# Side-chain replacements in a nanobody modelled against an IPTL-CTERM domain protein

The target is the IPTL-CTERM protein sorting domain-containing protein from Comamonas serinivorans.

Target sequence: MVALWAGQAMADVVLTAHLAPPTQPWYVNDTHDFAITVTNSGTDPSPAGASVYIAVPLETELVTPLPHGCVARPSALVQYVDCPVPVTAAGASTTLTLPATGLLVYEPPGNGMDLRVITQFSYDNGSGAVQQFPATYIGGPFYIVARPTQPVGTVAPVPTLGGWALGLLGASLAALGLRRKRQAA

Starting nanobody, numbered sequentially along the chain: QVQLQESGGGLVQAGGSLRLSCAASGNFRVILAMGWYRQAPGKEREFVASITRSGRTNYADSVKGRFTISRDNAKNTVYLQMNSLKPEDTAVYYCAVAARLRDSSGISDIYWGQGTQVTVSS

Folding the sequences together gives this model.
């Protein structure tokens, strides 16, 4: 326990969050995990009753039932959940894994806008009272993408179709291949 | 510019029904969620119902089983069917939209309508 005027600006309990990038690529309608790692860099174990408020982008939707004892806030337009934070020893970490479905393609050209996760902790850091700490954006950019279409060179012949029908299918797939080639250049 | 056009409010007898509508127009890149809040005289604005783009719904406990929220994504319109109305449902009902604008670089914002009066007489 750090005494109040011990003067080190360090609290007995310091909880922070880190988000590993969700597994990429994240195709629309697939479920991937938000793996949120909580680390206690303080000198004491975190208290019972610590909690974290998590908001995820509305381009995603959290899978129900929520794990880890998390409870949705039904009175919000955005997806907020309140999750208990397990007692976490000094220097240790614990991970809250929230599965989510990708609902909308989100891959802006030039990376002008990133999808973000927001966390906000509430706990007693050793002061004797529960505090709500500032909200923090966590994690790097992630994207939700459309599935690639089948490349032209893999389309099997259709024995009864006329040549123009095969040509139309091939032209559509070739257009997607040309886009890939331009991006690689 | 964003516009939320609310309609369907009015005076109704207890036990009656009303259907609220709210059409959103403007420079939205995407509308992620739509919903309704209400404010009775002398009270804070409170959540009523919401619906996400995927169709997931949430309701305040005080309205579950009586109110139904729905949306038409093609028209960017949210509806609130209010059945079995009670005098305590009397309030100004506000449409709310969580969306990203085409010219925004930030996190989605919440846009509010001007409100429509619902009065339930005993």
């Amino acid at each position: 326990m750090v005494a109040l005027w011990a003067g080190q600006a360090m609290a007995d309990v310091v909880l922070t969050a880190h988000l590993a990038p969700p597994t990429q690529p994240w195709y629309v309608n697939d479920t991937h995990d938000f793996a949120i790692t909580v680390t206690n860099s303080g000198t004491d174990p975190s208290p019972a009753g610590a909690s974290v408020y998590i908001a995820v982008p509305l381009e995603t939707e959290l899978v129900t039932p929520l794990p880890h004892g998390c409870v949705a806030r039904p009175s919000a337009l955005v997806q907020y959940v309140d999750c208990p934070v397990p007692v976490t020893a000094a220097g240790a970490s614990t991970t809250l894994t929230l599965p989510a479905t990708g609902l909308l393609v989100y891959e802006p050209p030039g990376n002008g806008m990133d999808l973000r996760v927001i966390t906000q902790f509430s706990y007693d850091n050793g002061s004797g009272a529960v505090q709500q700490f500032p909200a923090t954006y966590i994690g790097g950019p992630f994207y939700i993408v459309a599935r690639p279409t089948q490349p032209v060179g893999t389309v099997a012949p259709v024995p009864t179709l006329g040549g123009w029908a095969l040509g139309l299918l091939g032209a559509s797939l070739a257009a997607l291949g040309l886009r890939r080639k331009r991006q690689a250049a | 510019q964003v516009q939320l056009q609310e309609s369907g409010g009015g005076l109704v007898q207890a036990g009656g029904s009303l259907r609220l509508s709210c059409a959103a127009s403007g420079n939205f890149r995407v509308i992620l969620a739509m919903g309704w809040y209400r404010q009775a005289p002398g009270k804070e604005r409170e959540f009523v119902a919401s619906i996400t783009r995927s169709g997931r719904t949430n309701y305040a406990d005080s309205v579950k089983g009586r109110f139904t929220i729905s949306r038409d994504n093609a028209k960017n319109t949210v509806y609130l069917q209010m059945n079995s109305l009670k005098p305590e449902d009397t309030a100004v009902y506000y449409c709310a939209v969580a969306a990203r604008l085409r010219d925004s670089s930030g996190i989605s914002d919440i846009y509010w309508g001007q409100g429509t009066q619902v009065t339930v007489s005993s």

All structures and binding outcomes below come from computed models of the interface, and none is measured.

## R29->Y

R29, in CDR1 of the binder, rests against target Y106 and M113. In this binder, R29->Y is not predicted to alter binding, and the starting design remains the baseline.

The tyrosine finds no lasting partner on the target. Binder F47 picks up target A76, while binder S54 loses target E61 and L103 and binder I107 loses target Y137. The even outcome suggests that the arginine's particular contacts are dispensable, at least when another large side chain takes its place.

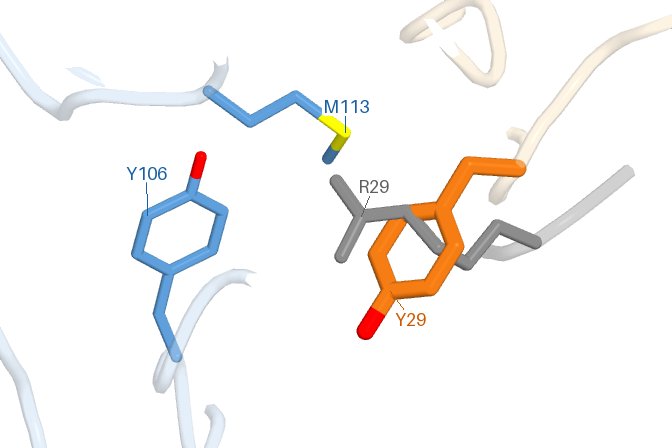
R29->Y with target Y106 and M113, showing the old side chain in gray, the new one in orange and target residues in blue. The close-ups each come from a single predicted structure, whose polar contacts are dashed; only those that persist from model to model count as bonds in the text.

## R100->A

R100, in the binder's CDR3, lies against target E59 and forms a salt bridge with it. The prediction for R100->A is weaker binding, so the baseline stands.

The variant cannot be placed on the target with confidence. Alanine has neither the charge nor the reach to pair with a glutamate, and loss of that pairing probably contributes.

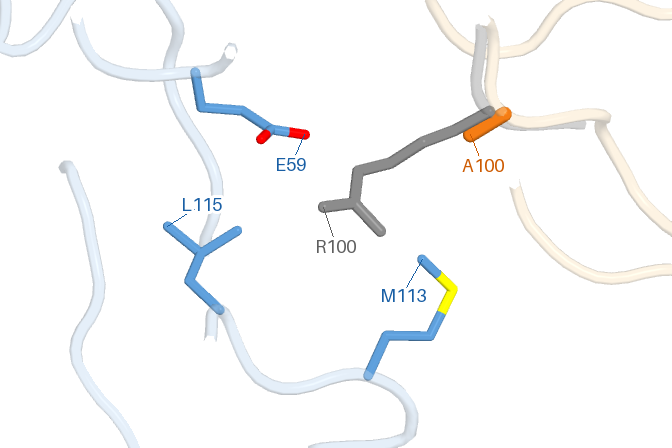
R100->A, with the variant superimposed on the earlier design's pose beside target E59, M113 and L115.

## A33->M

A33, in the binder's CDR1, only grazes target L58 and L77. Checked in silico, A33->M looks like an upgrade, and this variant becomes the baseline.

The methionine settles against target L58, A76 and L77. Binder A96 also meets target L77, although binder I107 loses target Y137. A long, flexible, nonpolar side chain probably fills space between these hydrophobic loop residues that alanine leaves open.

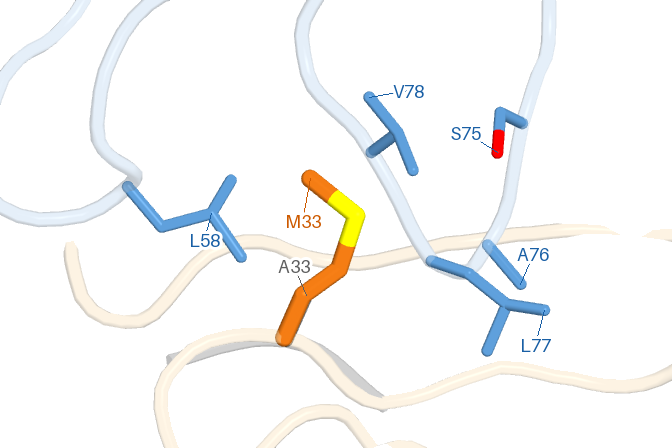
A33->M with target L58, S75, A76, L77 and V78.

## S105->L

S105, in the binder's CDR3, has only marginal contact with target G112 and M113. Predicted binding by the S105->L variant trails that of the baseline, and the serine stays.

The leucine does press against target M113, but the binder shifts on the target. Leucine and methionine are chemically well matched, so the cost may lie in the repositioning needed to fit the larger side chain.

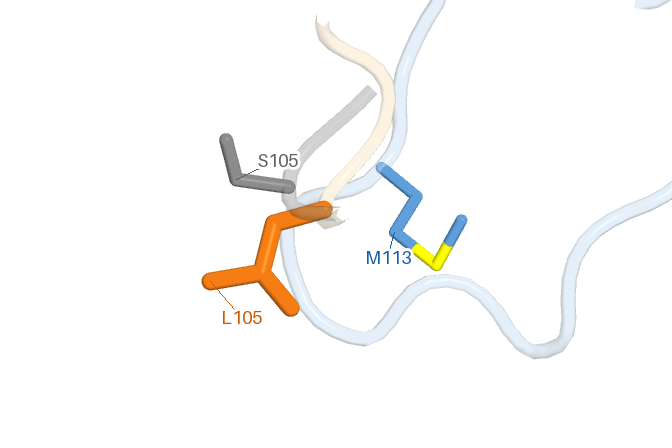
S105->L with target M113.

## L32->K

L32, in the binder's CDR1, sits against target L58 and E59. L32->K, compared with the baseline, is predicted to reduce affinity sharply and is discarded.

No reliable arrangement of the complex emerges. Although a lysine could in principle pair with target E59, it also brings a charge next to target L58. The position appears to need nonpolar packing more than an additional partner for the glutamate.

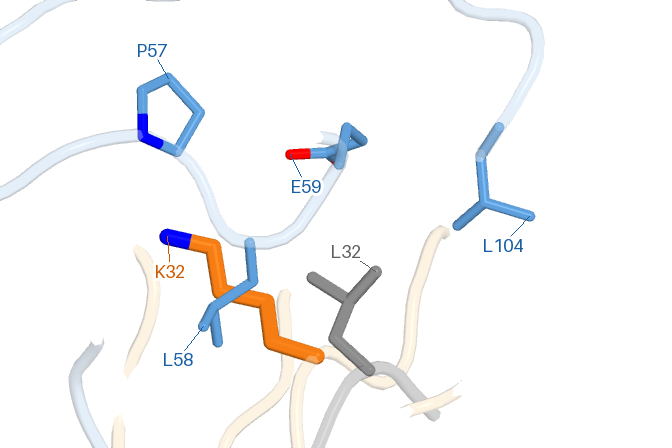
L32->K, with the variant overlaid on the earlier design's pose beside target P57, L58, E59 and L104.

## V30->I

V30, also in the binder's CDR1, brushes target L104 in the current baseline. In this binder, V30->I reduces predicted binding, and valine is retained.

The model is unsure where the variant sits. Isoleucine adds only one carbon and keeps the branched, nonpolar character, so the light original contact does not explain the loss. There may be little spare room here.

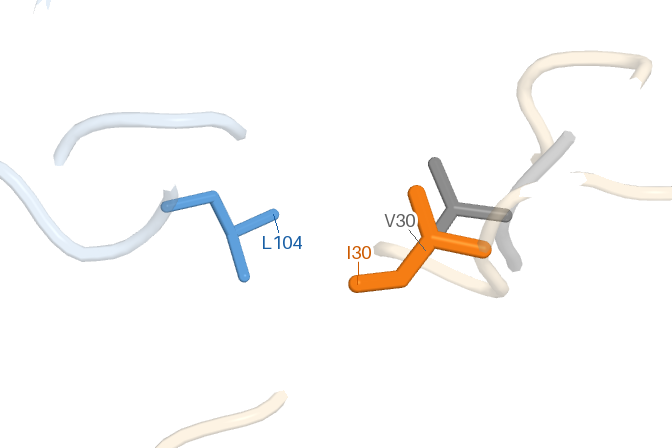
V30->I with target L104.

## S104->N

S104, in the binder's CDR3, makes no consistent contact with the target. The likely result of S104->N is no change in predicted binding, and the baseline is kept.

The asparagine likewise stays free of the target. Exchanging small polar side chains at a position without a partner probably leaves little to gain or lose.

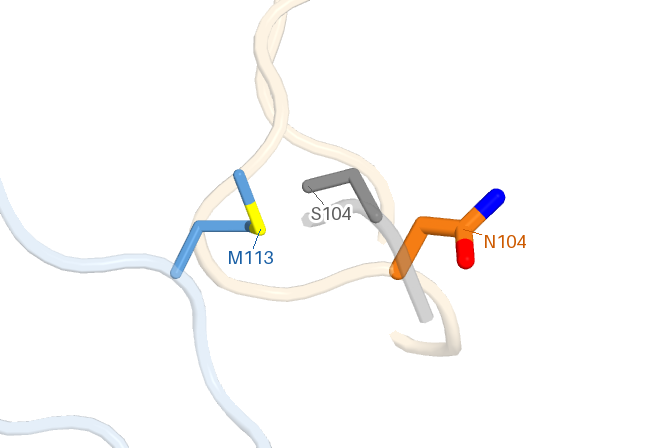
S104->N with target M113.

## R100->K

In the current baseline, binder R100 engages the target through its salt bridge to E59. Checked in silico, R100->K looks like a downgrade and is not carried forward.

The lysine still forms the salt bridge, so the contacts alone do not account for the difference. Arginine's flat guanidinium group reaches farther and offers more hydrogen-bonding geometries than lysine's amine. Together with the alanine variant, this suggests that positive charge is useful here but not sufficient.

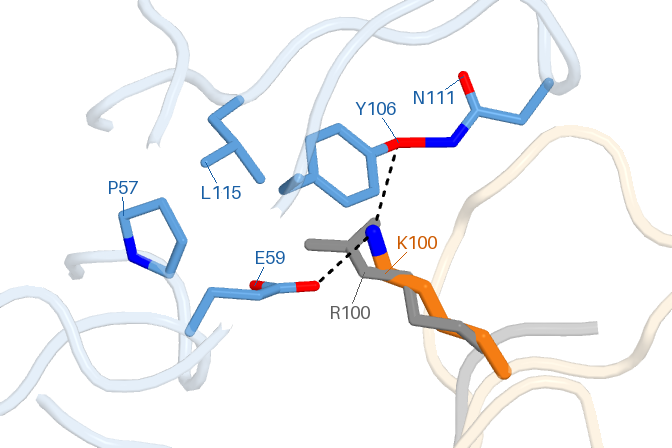
R100->K with target P57, E59, Y106, N111 and L115.

## R29->S

Binder R29 now has only slight contact with target Y106. Modelled binding by the R29->S variant falls far behind that of the baseline, which keeps its arginine.

The prediction yields no dependable binding position. So light a contact does not explain so large a loss, particularly as tyrosine is tolerated without a stable contact of its own. Side-chain bulk may help to shape CDR1, although the two replacements are tested on different baselines.

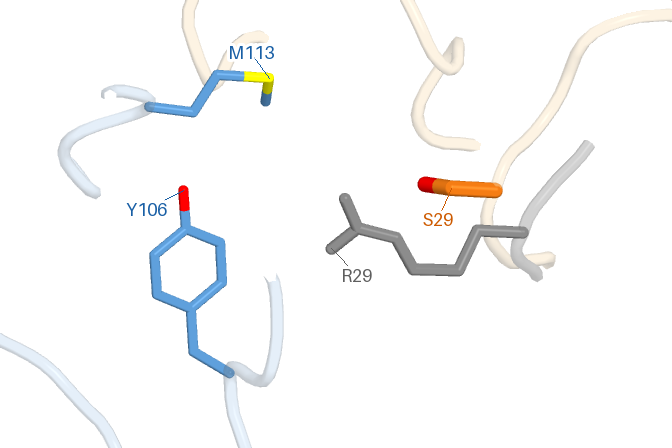
R29->S with target Y106 and M113.

## R100->W

This variant replaces the CDR3 arginine that pairs with target E59 by a large aromatic residue. R100->W, compared with the baseline, is predicted to lower affinity greatly and is set aside.

The complex has no well-defined geometry in the model. Tryptophan cannot form a salt bridge, and its rigid rings may fit poorly where a flexible chain lay. Size evidently does not substitute for the arginine's chemistry.

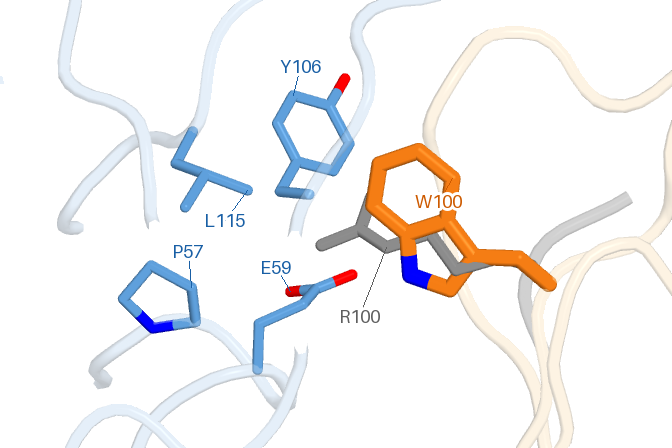
R100->W with target P57, E59, Y106 and L115.

## S54->N

S54, in the binder's CDR2, hydrogen-bonds to E61 on a target strand and touches target L103. In this binder, S54->N weakens predicted binding, leaving the baseline in place.

The asparagine loses the hydrogen bond and only skims target L103. The binder also moves, bringing its L32 onto target L104 and taking its A96 off target L77. The short serine hydroxyl probably meets the glutamate at a spacing that the longer amide cannot reproduce.

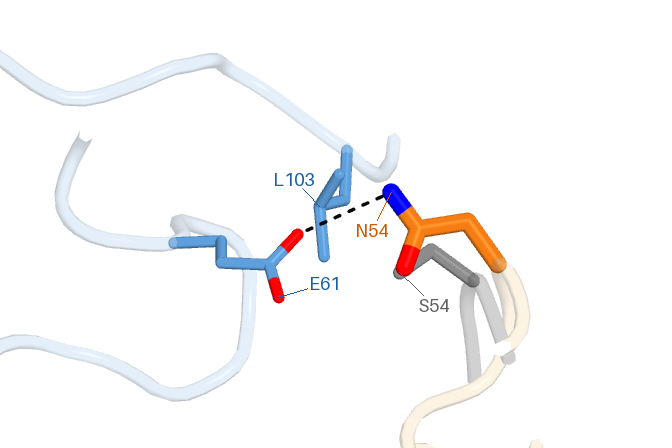
S54->N with target E61 and L103.

## S104->R

Binder S104, which has no regular partner on the target, is here exchanged for a long, charged residue. The prediction for S104->R is essentially unchanged binding, and the serine remains.

The arginine also fails to engage the target, and binder S54 loses its contact with target L103. With asparagine and arginine both neutral in effect, this position probably faces solvent.

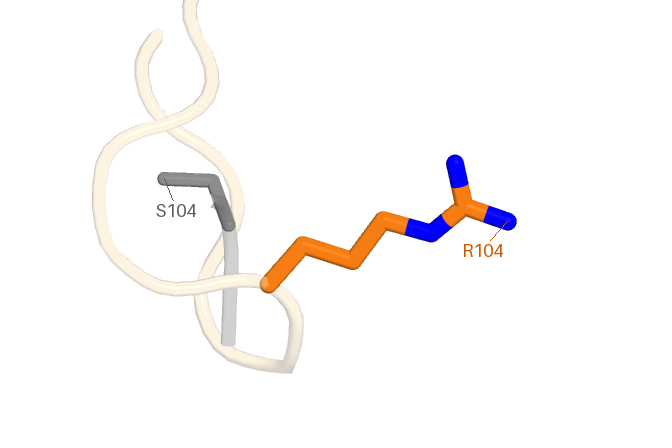
S104->R, with the old binder superimposed on the new pose and no target residue near enough to draw.

## S108->E

S108, in the binder's CDR3, has no persistent contact with the target. Checked in silico, S108->E looks like a step up and is adopted into the baseline alongside M33.

The glutamate lies against target L58 and hydrogen-bonds to its backbone. Binder G106 gains a backbone-to-backbone hydrogen bond with target R116, and binder I107 returns to target Y137, while binder R56 loses a hydrogen bond to the backbone of target L62. The new carboxylate is close to the like charge of target E59. The added anchoring of CDR3 apparently outweighs that repulsion.

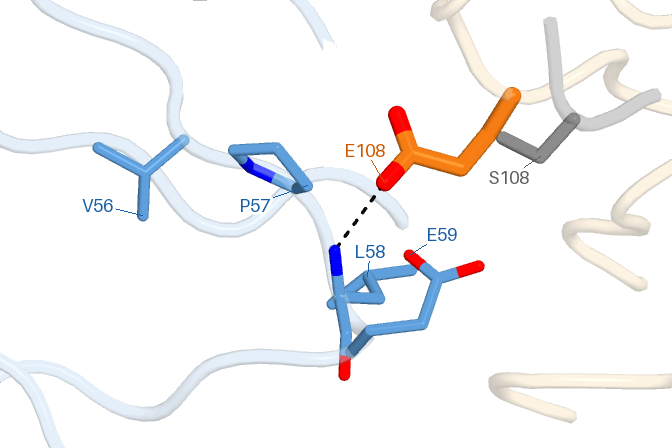
S108->E with target V56, P57, L58 and E59.

## R100->D

In this baseline, binder R100 both pairs with target E59 and leans on target Y106. Predicted binding by the R100->D variant is far below that of the baseline, and the replacement is dropped.

The model cannot settle on a bound position. Aspartate removes the salt bridge and would add negative charge near target E59, probably without reaching target Y106. Unlike the glutamate at binder position 108, this acid comes at the expense of an existing charge pair.

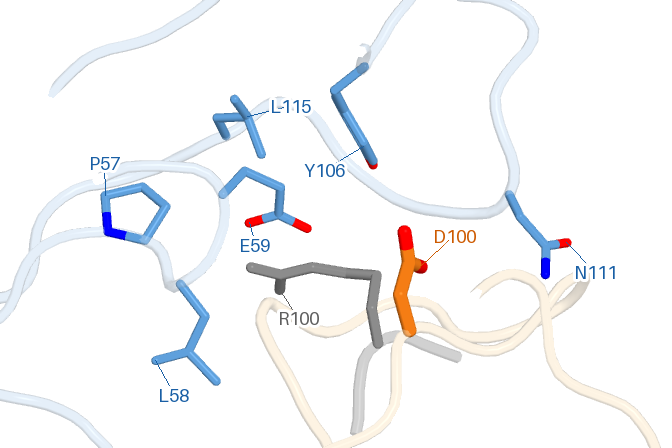
R100->D with target P57, L58, E59, Y106, N111 and L115.

## I110->D

I110, in the binder's CDR3, contacts target L77. I110->D, compared with the baseline, is predicted to enhance affinity and is carried forward.

The aspartate keeps the contact with target L77. Binder S50 gains a hydrogen bond to the backbone of target S75, and binder R56 recovers its bond to the backbone of target L62. An acid is not an obvious partner for leucine, so the local contact does not explain the gain. The smaller side chain may let the binder seat in a way that favors these CDR2 bonds.

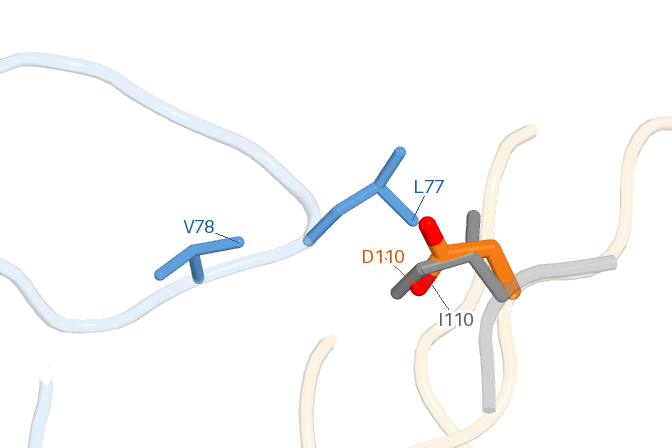
I110->D with target L77 and V78.

## Final design and target preferences

The best design overall carries A33->M/S108->E/I110->D. It is predicted to bind far better than the starting nanobody, and its interface is modelled with confidence.

Final sequence: QVQLQESGGGLVQAGGSLRLSCAASGNFRVILMMGWYRQAPGKEREFVASITRSGRTNYADSVKGRFTISRDNAKNTVYLQMNSLKPEDTAVYYCAVAARLRDSSGIEDDYWGQGTQVTVSS

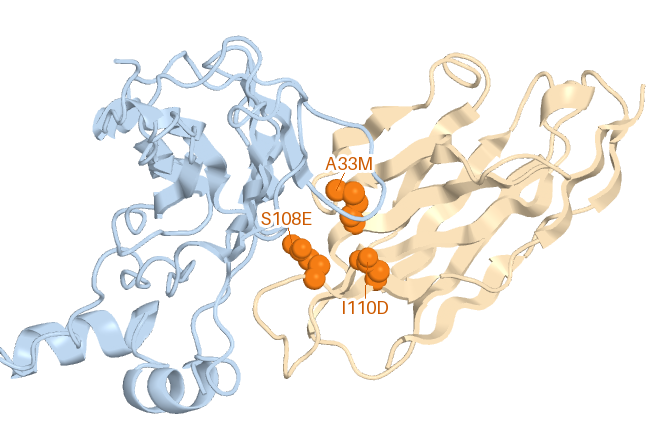
The whole final complex, with the target in pale blue, the binder in pale orange and side chains that differ from the start as orange spheres.

The predictions favor nonpolar cover for target L58, A76 and L77. Leucine at binder position 32 and methionine at 33 cover L58, with the methionine also reaching A76. Binder A96, A98, D110 and W112 surround target L77, while binder Y37, F47 and S50 hold the target's P74 to A76 loop through packing and hydrogen bonds to its backbone. Of these, only positions 32, 33 and 110 are probed by replacement, and the preference for aspartate at 110 may be indirect.

The target's acidic residues call for specific partners. For E59 the models favor arginine at binder position 100, ahead of lysine, alanine, tryptophan and aspartate. For E61 they favor a short hydroxyl at binder position 54, accompanied by the salt bridge from binder R56. They also favor a glutamate at binder position 108 that reaches the backbone of target L58, despite the nearby negative charge.

Around the edge, binder R29 meets target Y106, binder V30 and R53 meet target L104, and binder I107 meets target Y137. Binder position 104 accepts both polar replacements tested. The predictions argue against lysine at binder position 32, a small serine at 29, and the larger side chains tried at 30, 54 and 105.